The binder covers a surface of a bacterial DUF5678 domain-containing protein where a short helix lies beside a beta strand and its neighbouring loops. The binder is a nanobody, and it meets this surface with its CDR2 and CDR3 loops. Every structure and every effect on binding described here is a computational prediction, not a measurement.

Target sequence: MGKKLTWEDMKKNYPDEWLLIADFELDSSGHVVSGVVERHSKEKGDVYRLPALGRSSAFRYTGESDF

Starting nanobody: QVQLQESGGGLVQPGGSLRLSCAASGLTFNNYVIGWFRQAPGKEREFVAMIFWDDGLADYADSVKGRFTISRDNGKNTVYLQMDSLKPEDTAVYYCAAKPADFLPFYDPKEYSSWGQGTQVTVSS

Predicted structure:
Amino acid sequence: MGKKLTWEDMKKNYPDEWLLIADFELDSSGHVVSGVVERHSKEKGDVYRLPALGRSSAFRYTGESDF
Amino acid sequence: QVQLQESGGGLVQPGGSLRLSCAASGLTFNNYVIGWFRQAPGKEREFVAMIFWDDGLADYADSVKGRFTISRDNGKNTVYLQMDSLKPEDTAVYYCAAKPADFLPFYDPKEYSSWGQGTQVTVSS
């Protein structure tokens, strides 16, 4: 089980990647505040495909604009 | 609100083909996954295929890989399931369903909130 990261740390560690995030916390708008990054890849399919994971996970992309 | 309606079901002989359509409305601003599921009498609803509305990336249940093809036409707000080399085991009511792409899992029918009414596919010799 990996280390819990904030969303900002996720963006710094995994720029422009798709993430699968377990043990996540959301803000009132549904954005991920923190969680454990279980998978990451620049290739979307490498992240979401039939995994061995037995729990709900958030699926997010870190390449958002700063505007 | 996402609304879905299937069409294209019918009776076909083994080895035949059918193309199902799923007309969708309400896909205006969210990332969605559109899935096809099927349910045979006395069995639970099972995953068949899924597609991301945004980029068209798709996946399939092992039992239909190489025989079924999911596609979408964003201009017509429609998802298609092309079913080739049909077998009696494919006999079922086929449903299309939609969910936001923001959370896994994508293969579990219990996670889908928007469903069509279903279309019957019967493969009989």
């Amino acid at each position: 089980m990996g280390k819990k990261l904030t969303w900002e740390d996720m963006k710094k560690n995994y720029p422009d990647e798709w993430l699968l995030i377990a043990d996540f916390e959301l803000d009132s708008s549904g954005h991920v505040v923190s969680g454990v990054v279980e998978r990451h890849s620049k290739e979307k399919g490498d992240v979401y495909r039939l995994p061995a994971l037995g729990r709900s996970s958030a699926f997010r992309y870190t390449g958002e604009s700063d505007f | 609100q996402v609304q879905l309606q299937e069409s294209g079901g019918g009776l076909v002989q083994p080895g035949g083909s059918l193309r199902l359509s799923c007309a969708a409305s309400g896909l205006t601003f969210n990332n969605y996954v559109i899935g096809w599921f099927r349910q045979a009498p006395g069995k639970e609803r099972e995953f068949v295929a899924m597609i991301f509305w945004d980029d068209g990336l798709a996946d399939y249940a092992d039992s239909v890989k190489g025989r079924f093809t999911i596609s979408r036409d964003n201009g017509k707000n429609t998802v298609y399931l092309q079913m080739d080399s049909l077998k009696p085991e494919d006999t079922a009511v086929y449903y299309c369903a939609a969910k936001p792409a923001d959370f896994l899992p994508f293969y579990d029918p219990k996670e889908y909130s928007s469903w069509g009414q279903g279309t019957q596919v019967t493969v009989s010799s």

At the start, the binder's CDR2 faces Lys44, Tyr48 and Arg49 of the target, while CDR3 runs along the target's Ser57 to Arg60. Numbering is sequential along each chain and follows no antibody scheme. Mutations are always in the binder, and each trial is compared with the template, the best design so far.

What happens when D102Y puts an aromatic ring in CDR3?

Result: The variant is expected to be a much stronger binder and becomes the template. Like the aspartate, Tyr102 keeps backbone hydrogen bonds with target Phe59 and Arg60, but it also rests against Arg60 and Phe67. Binder Asn31 reaches that phenylalanine too. The broad ring probably helps by covering surface that the short acid leaves open.

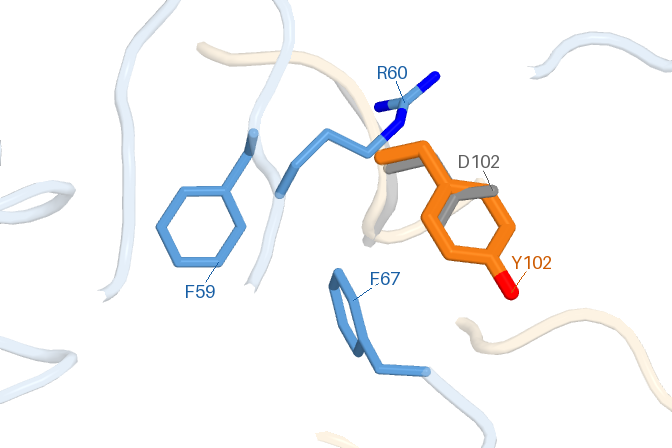
D102Y beside target Phe59, Arg60 and Phe67, with the old side chain gray, the new one orange and target residues blue. Only one of the repeated predictions is pictured each time, with dashes for its possible hydrogen bonds; the text goes by what most predictions agree on, which may be fewer bonds.

How does CDR3 respond to P100S, L104F and Y107Q?

Result: A stronger binder is expected, and all three mutations are carried forward. Phe104 keeps the leucine's contacts with target Leu20 and Tyr48, extends to Arg39 and Ala52, and adds a backbone hydrogen bond with Ser56. Position 100 has no lasting contact either way, and Gln107 gives up the tyrosine's contact with target Arg49. The larger residue at 104 is a plausible cause, though it is not tested alone.

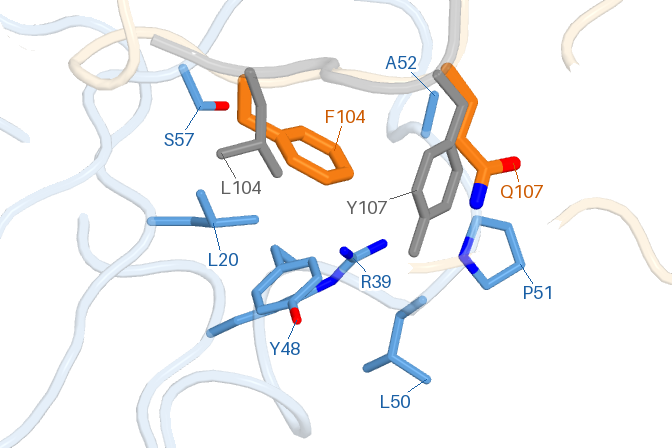
L104F and Y107Q with target Leu20, Arg39, Tyr48 and Ala52.

What if S100P, Y102D and F104L restore the starting residues?

Result: This is expected to be a much weaker binder. Asp102 keeps its backbone bonds but no longer lies against target Arg60, and Leu104 withdraws from target Arg39, Ala52 and Ser56. The losses fit the idea that both sites favor rings.

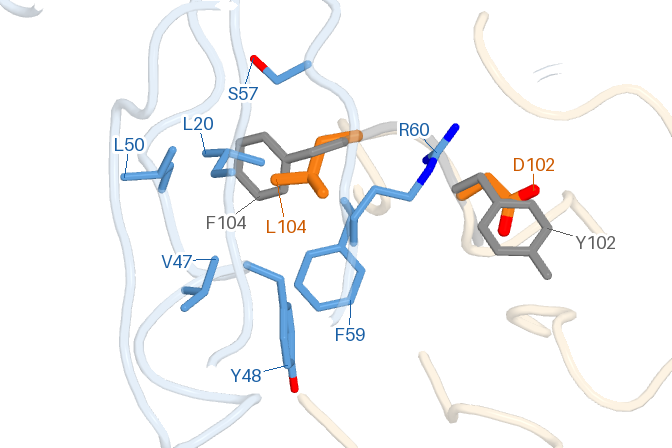
F104L and Y102D with target Leu20, Tyr48, Phe59 and Arg60.

Where do D55S, L57Q and D59S in CDR2 lead?

Result: The expectation is a far weaker binder, with no reliable placement on the target. In the template, Asp55 forms a salt bridge with target Lys44, Leu57 leans on Lys44 and Tyr48, and Asp59 meets Arg49. Neutral polar replacements probably sacrifice both charge pairing and nonpolar cover.

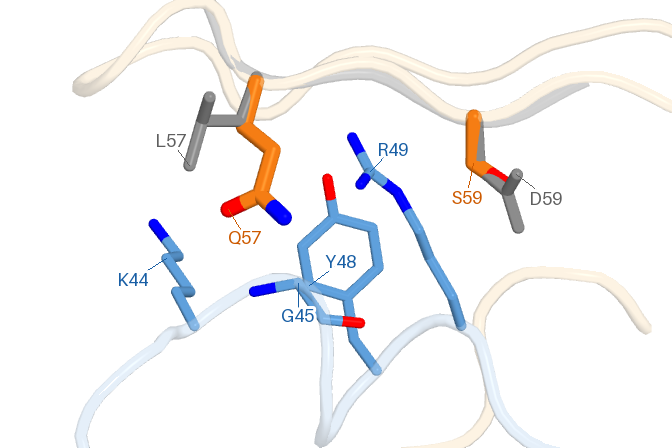
L57Q and D59S overlaid on the template's pose, near target Lys44, Tyr48 and Arg49.

What comes of combining D59Y, F104I and F106W?

Result: The design is expected to be a much weaker binder. Tyr59 trades target Arg49 for contact and a hydrogen bond with Tyr48. Branched Ile104 falls short of target Arg39 and Ala52, while Trp106 stays on target Tyr48 but exchanges Phe59 for Leu50. Any of these shifts could contribute.

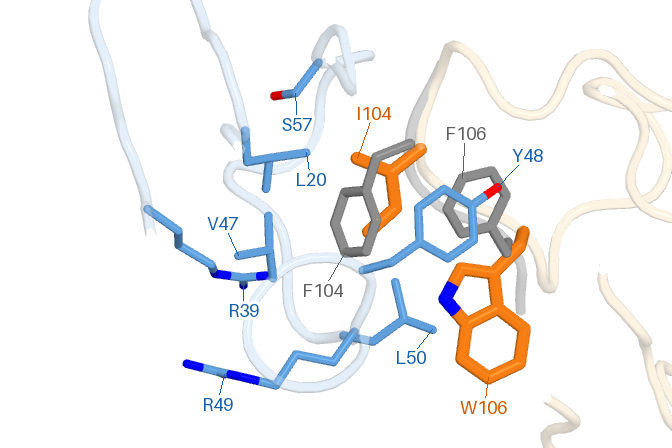
F104I and F106W with target Leu20, Arg39, Tyr48 and Leu50.

How do A101K, F104M and F106D affect the design?

Result: A far weaker binder is expected, and its position is uncertain. Ala101, which only grazes target Phe59, becomes long and charged, and position 104 loses its ring. Asp106 replaces a phenylalanine lying against target Tyr48 and Phe59, probably a poor place for a charge.

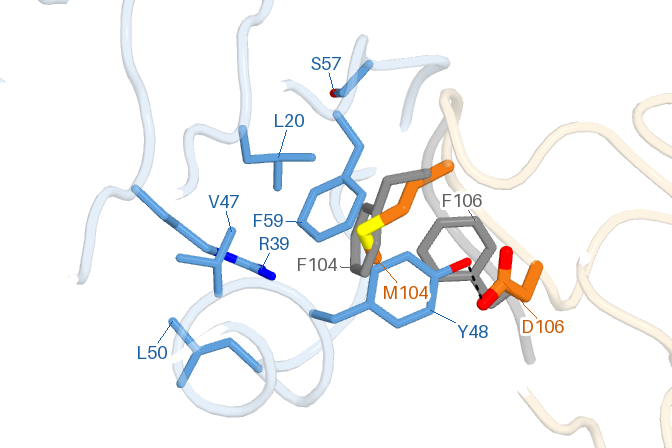
F104M and F106D with target Leu20, Tyr48 and Phe59.

What follows from F29D, A58D and F104W, one in each CDR?

Result: The variant is expected to be a stronger binder and becomes the template. Asp58 keeps the alanine's backbone bonds with target Tyr48 and Arg49 and adds a salt bridge to Arg49. Trp104 leaves target Arg39 and Ala52 for Leu50 and Pro51, and gains a hydrogen bond to the Tyr48 backbone, which its ring nitrogen can supply and phenylalanine's ring cannot. Binder Ala101 now meets target Phe67, while position 29 stays out of contact. The gain cannot be assigned to one mutation.

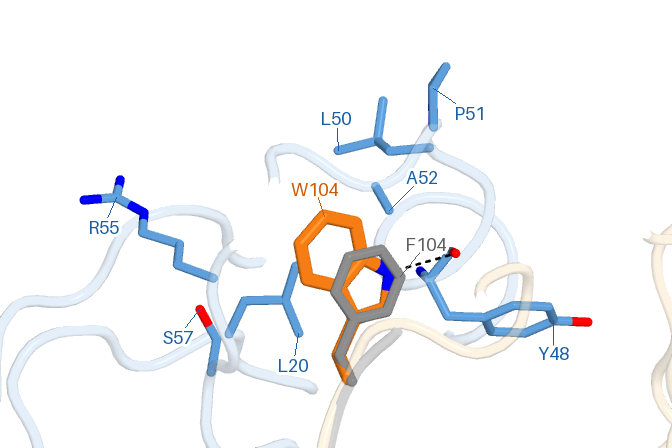
F104W with target Leu20, Tyr48, Leu50 and Pro51.

What is the effect of D54A, L57N and F103W?

Result: Expect a much weaker binder. Ala54 loses the aspartate's salt bridge to target Lys44, and Asn57 also lets go of that lysine. Trp103 keeps the phenylalanine's contacts with target Phe24, Leu26 and Ala58 and adds Ser57, but binder residues 101 and 102 slip off target Phe67. The bulkier ring may displace the loop, or the CDR2 losses may dominate.

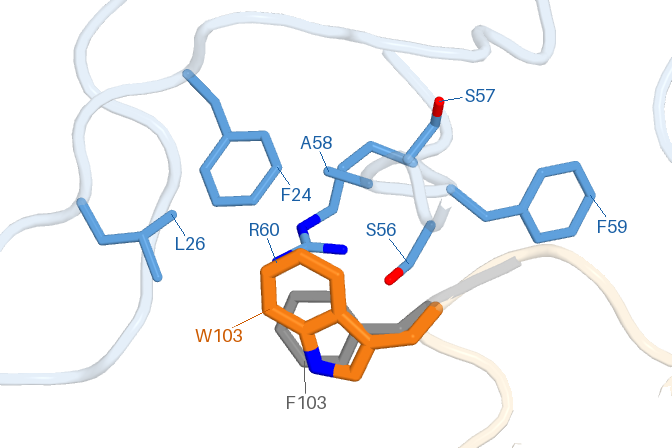
F103W with target Phe24, Leu26, Ser57 and Ala58.

How does the design fare with N31D, D55G and L57I?

Result: It is expected to be a much weaker binder. Ile57 preserves the leucine's contacts, but Gly55 cannot pair with target Lys44, and Asp31 loses a faint contact with target Asp66 and Phe67. The salt bridge from binder Asp58 to target Arg49 also disappears, so lost charge pairing is a reasonable suspect.

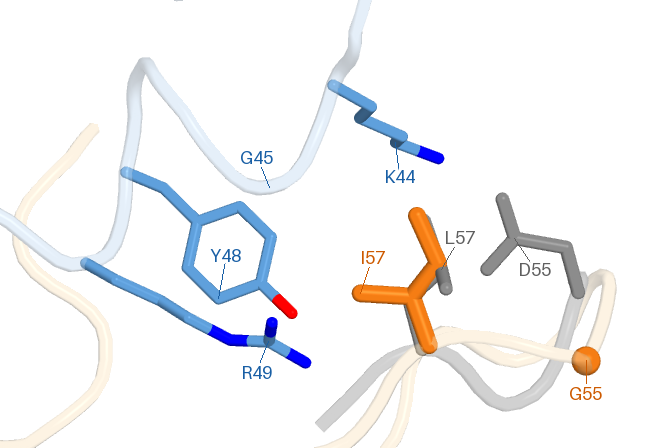
L57I and D55G with target Lys44, Tyr48 and Arg49.

What do D59N, Y102G and P105V do together?

Result: They give what is expected to be a far weaker binder, without a dependable bound structure. Asn59 removes a charge near target Arg49, and Gly102 removes the ring covering target Arg60 and Phe67. Val105 replaces the proline against target Ala52. Adding glycine while removing proline may also loosen CDR3.

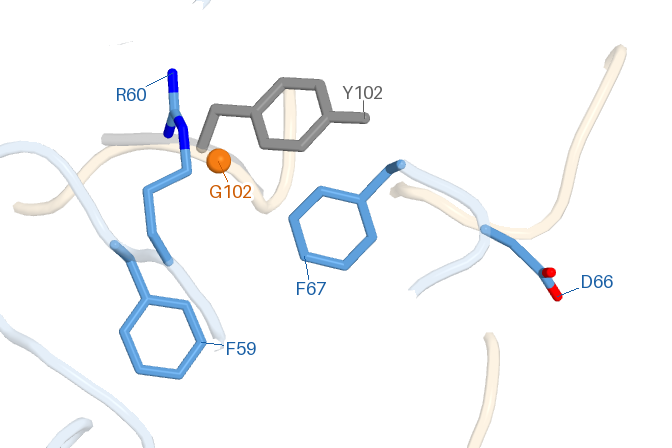
Y102G with target Phe59, Arg60 and Phe67.

And what about F52I, D55N and F103D?

Result: A much weaker binder is expected, and it cannot be placed with confidence. In the template, Phe52 spans target Lys44, Tyr48 and Phe59, and Asp55 pairs with Lys44. Besides changing both, the variant puts an acid where Phe103 meets target Phe24, Leu26 and Ala58, a nonpolar patch unlikely to welcome it.

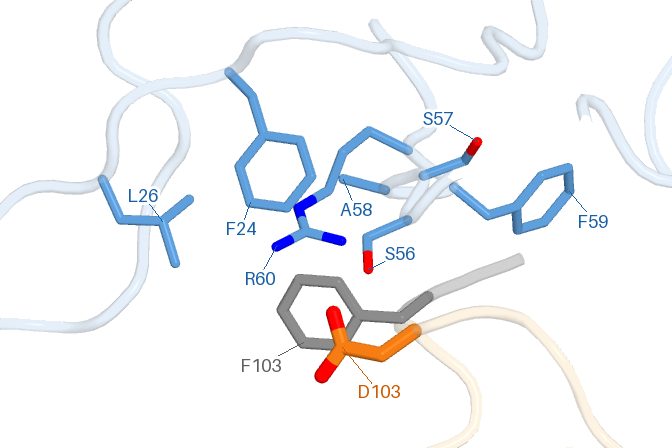
F103D with target Phe24, Leu26 and Ala58.

What changes with L57V, D108V and E111T?

Result: The variant is expected to be a weaker binder. The shorter Val57 still touches target Tyr48 but misses Lys44. Position 108 only brushes target Ala52 either way, and Thr111 loses a marginal contact with target Ser56. Reduced reach at 57 is the clearest structural change, though two acidic groups also go.

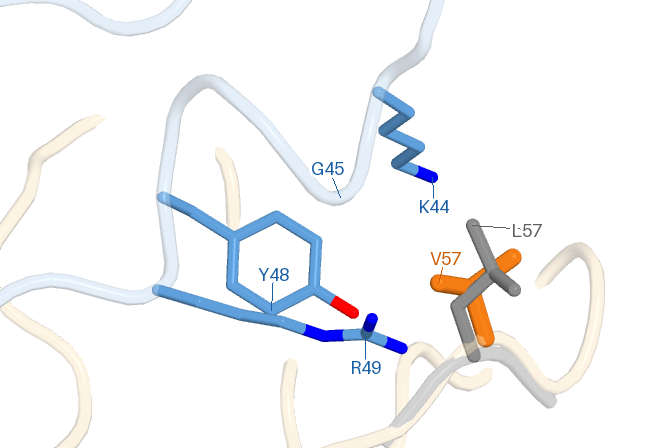
L57V with target Lys44 and Tyr48.

How do D58S, Y102D and W104F compare with the template?

Result: Here the expectation is a weaker binder. Ser58 keeps the backbone bonds but loses the salt bridge to target Arg49. Phe104 gives up target Leu50, Pro51 and the hydrogen bonds to Tyr48 and Ser56. Asp102 forms a salt bridge with target Arg60 but leaves Phe67, and the new charge pair apparently does not cover the combined losses.

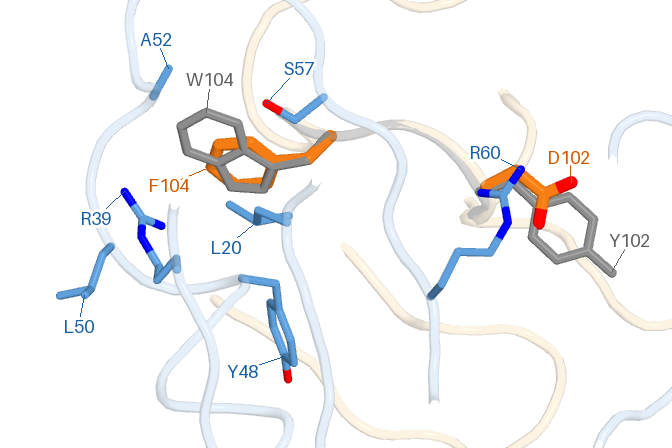
W104F and Y102D with target Leu20, Tyr48, Leu50 and Arg60.

What happens with M50P, A101F and P105Y?

Result: This is expected to be a far weaker binder, with no trustworthy pose. Pro50 replaces a methionine that touches target Tyr48 and may distort the binder's strand. Large rings at 101 and 105 could crowd target Phe67 and Ala52, where compact residues sit in the template.

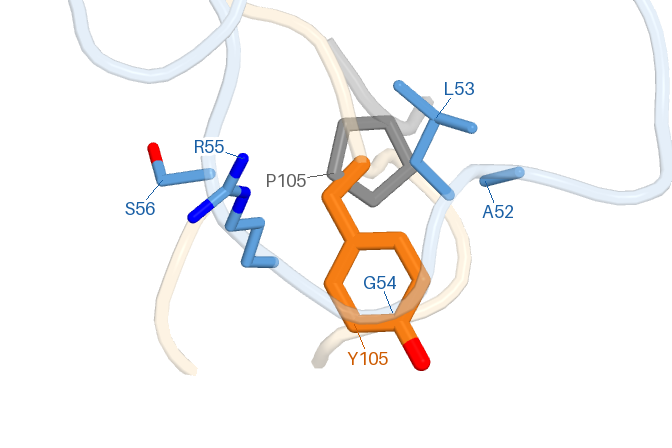
P105Y with target Ala52, Leu53 and Arg55.

What do F52A, F103V and D108N bring?

Result: A much weaker binder is expected. Ala52 in the binder keeps target Tyr48 but loses Lys44 and Phe59. Val103 leaves target Phe24, Leu26 and Ala58 and only skims Ser56 and Ser57, while Asn108 loses a faint contact. Shrinking both rings probably leaves nonpolar surface unfilled.

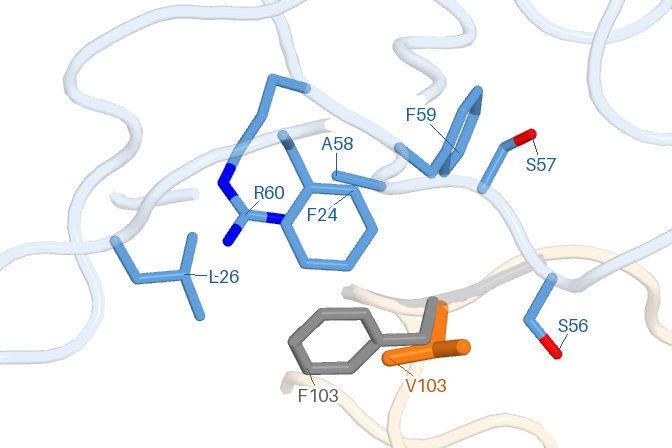
F103V with target Phe24, Leu26, Ser57 and Ala58.

Where do M50L, D58S and Y102N take the design?

Result: The variant is expected to be a much weaker binder. Leu50 scarcely reaches target Tyr48, Ser58 loses its bonds with target Tyr48 and Arg49, and Asn102 keeps target Arg60 but not Phe67. Binder Asp59 picks up a salt bridge to target Arg49, apparently too little to compensate.

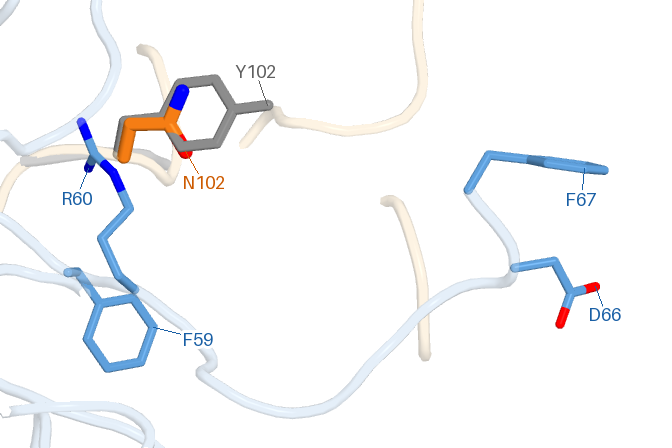
Y102N with target Phe59, Arg60 and Phe67.

What is the outcome of D58G, A101L and P105I?

Result: The expectation is a far weaker binder whose placement is unresolved. Gly58 removes the acid that pairs with target Arg49, while Leu101 and Ile105 add bulk beside target Phe67 and Ala52. Crowding is possible, but there are no reliable contacts to confirm it.

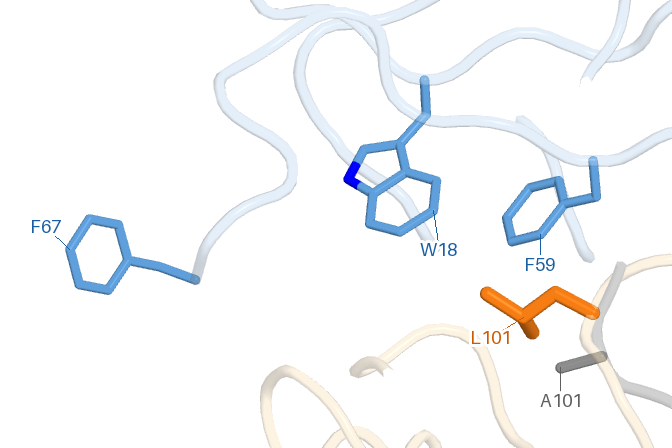
A101L with target Trp18, Phe59 and Phe67.

What does Y102D do on its own?

Result: It is expected to make a weaker binder. Asp102 retains the backbone bonds and still touches target Arg60, but both it and binder Ala101 lose target Phe67. This single change supports the inference that the ring's cover of Phe67 matters more than a negative charge near Arg60.

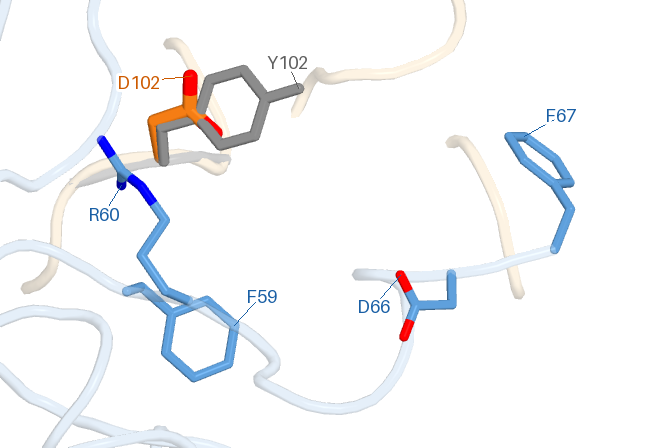
Y102D with target Phe59, Arg60 and Phe67.

How does the interface respond to D59R, A101P and P105V?

Result: The design is expected to be a much weaker binder. Arg59 hydrogen-bonds to the backbone of target Gly45 and Tyr48, but brings a positive charge beside Arg49. Pro101 keeps target Phe67, while Val105 leaves target Ala52. Binder Asp58 loses its backbone bonds and Leu57 leaves target Tyr48, suggesting that the new contacts come at the cost of CDR2's fit.

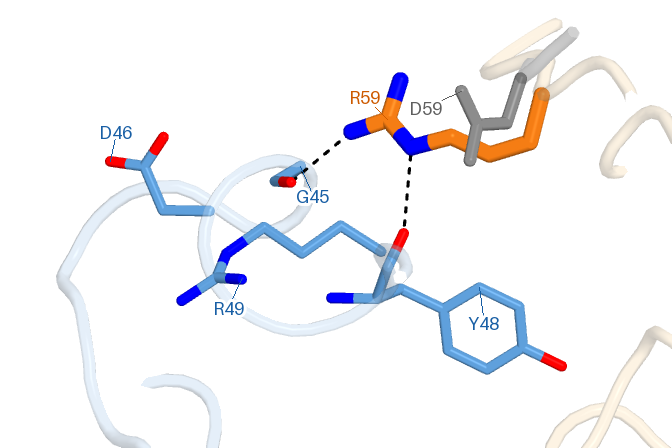
D59R with target Gly45, Tyr48 and Arg49.

The best design overall comes from the seventh trial. It carries F29D, A58D, P100S, D102Y, L104W and Y107Q relative to the start, has a confidently modelled interface, and is expected to be a much stronger binder than the starting nanobody.

Final nanobody: QVQLQESGGGLVQPGGSLRLSCAASGLTDNNYVIGWFRQAPGKEREFVAMIFWDDGLDDYADSVKGRFTISRDNGKNTVYLQMDSLKPEDTAVYYCAAKSAYFWPFQDPKEYSSWGQGTQVTVSS

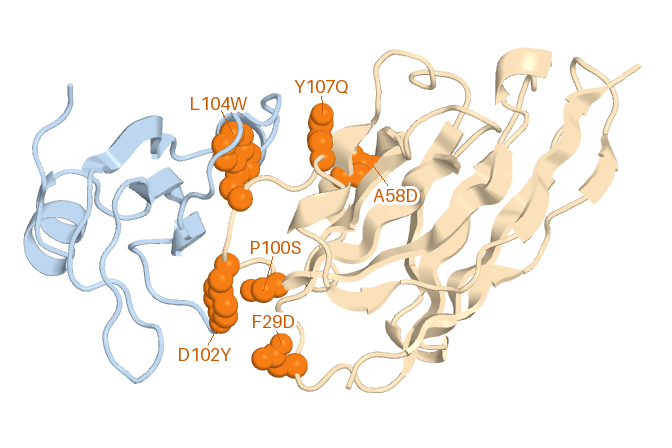
The whole final complex, with the target pale blue, the binder pale orange and side chains that differ from the start as orange spheres.

The predictions favor a CDR3 that hydrogen-bonds along the target's Ser57 to Arg60 backbone and covers the surrounding surface with aromatic rings. The firmest evidence is for binder Tyr102, over target Arg60 and Phe67. Combined mutations also support Phe103 on target Phe24, Leu26 and Ala58, Trp104 among target Leu20, Tyr48, Leu50 and Pro51, and Phe106 on target Tyr48 and Phe59.

In CDR2, the predictions favor nonpolar Met50, Phe52 and Leu57 around target Tyr48, with Asp54 and Asp55 facing target Lys44, and Asp58 and Asp59 facing target Arg49. They argue against removing those acids, shrinking or charging the aromatic positions, and enlarging binder Ala101 or Pro105. Most of these warnings come from mutations made together, so each is less certain than the preference for tyrosine at 102.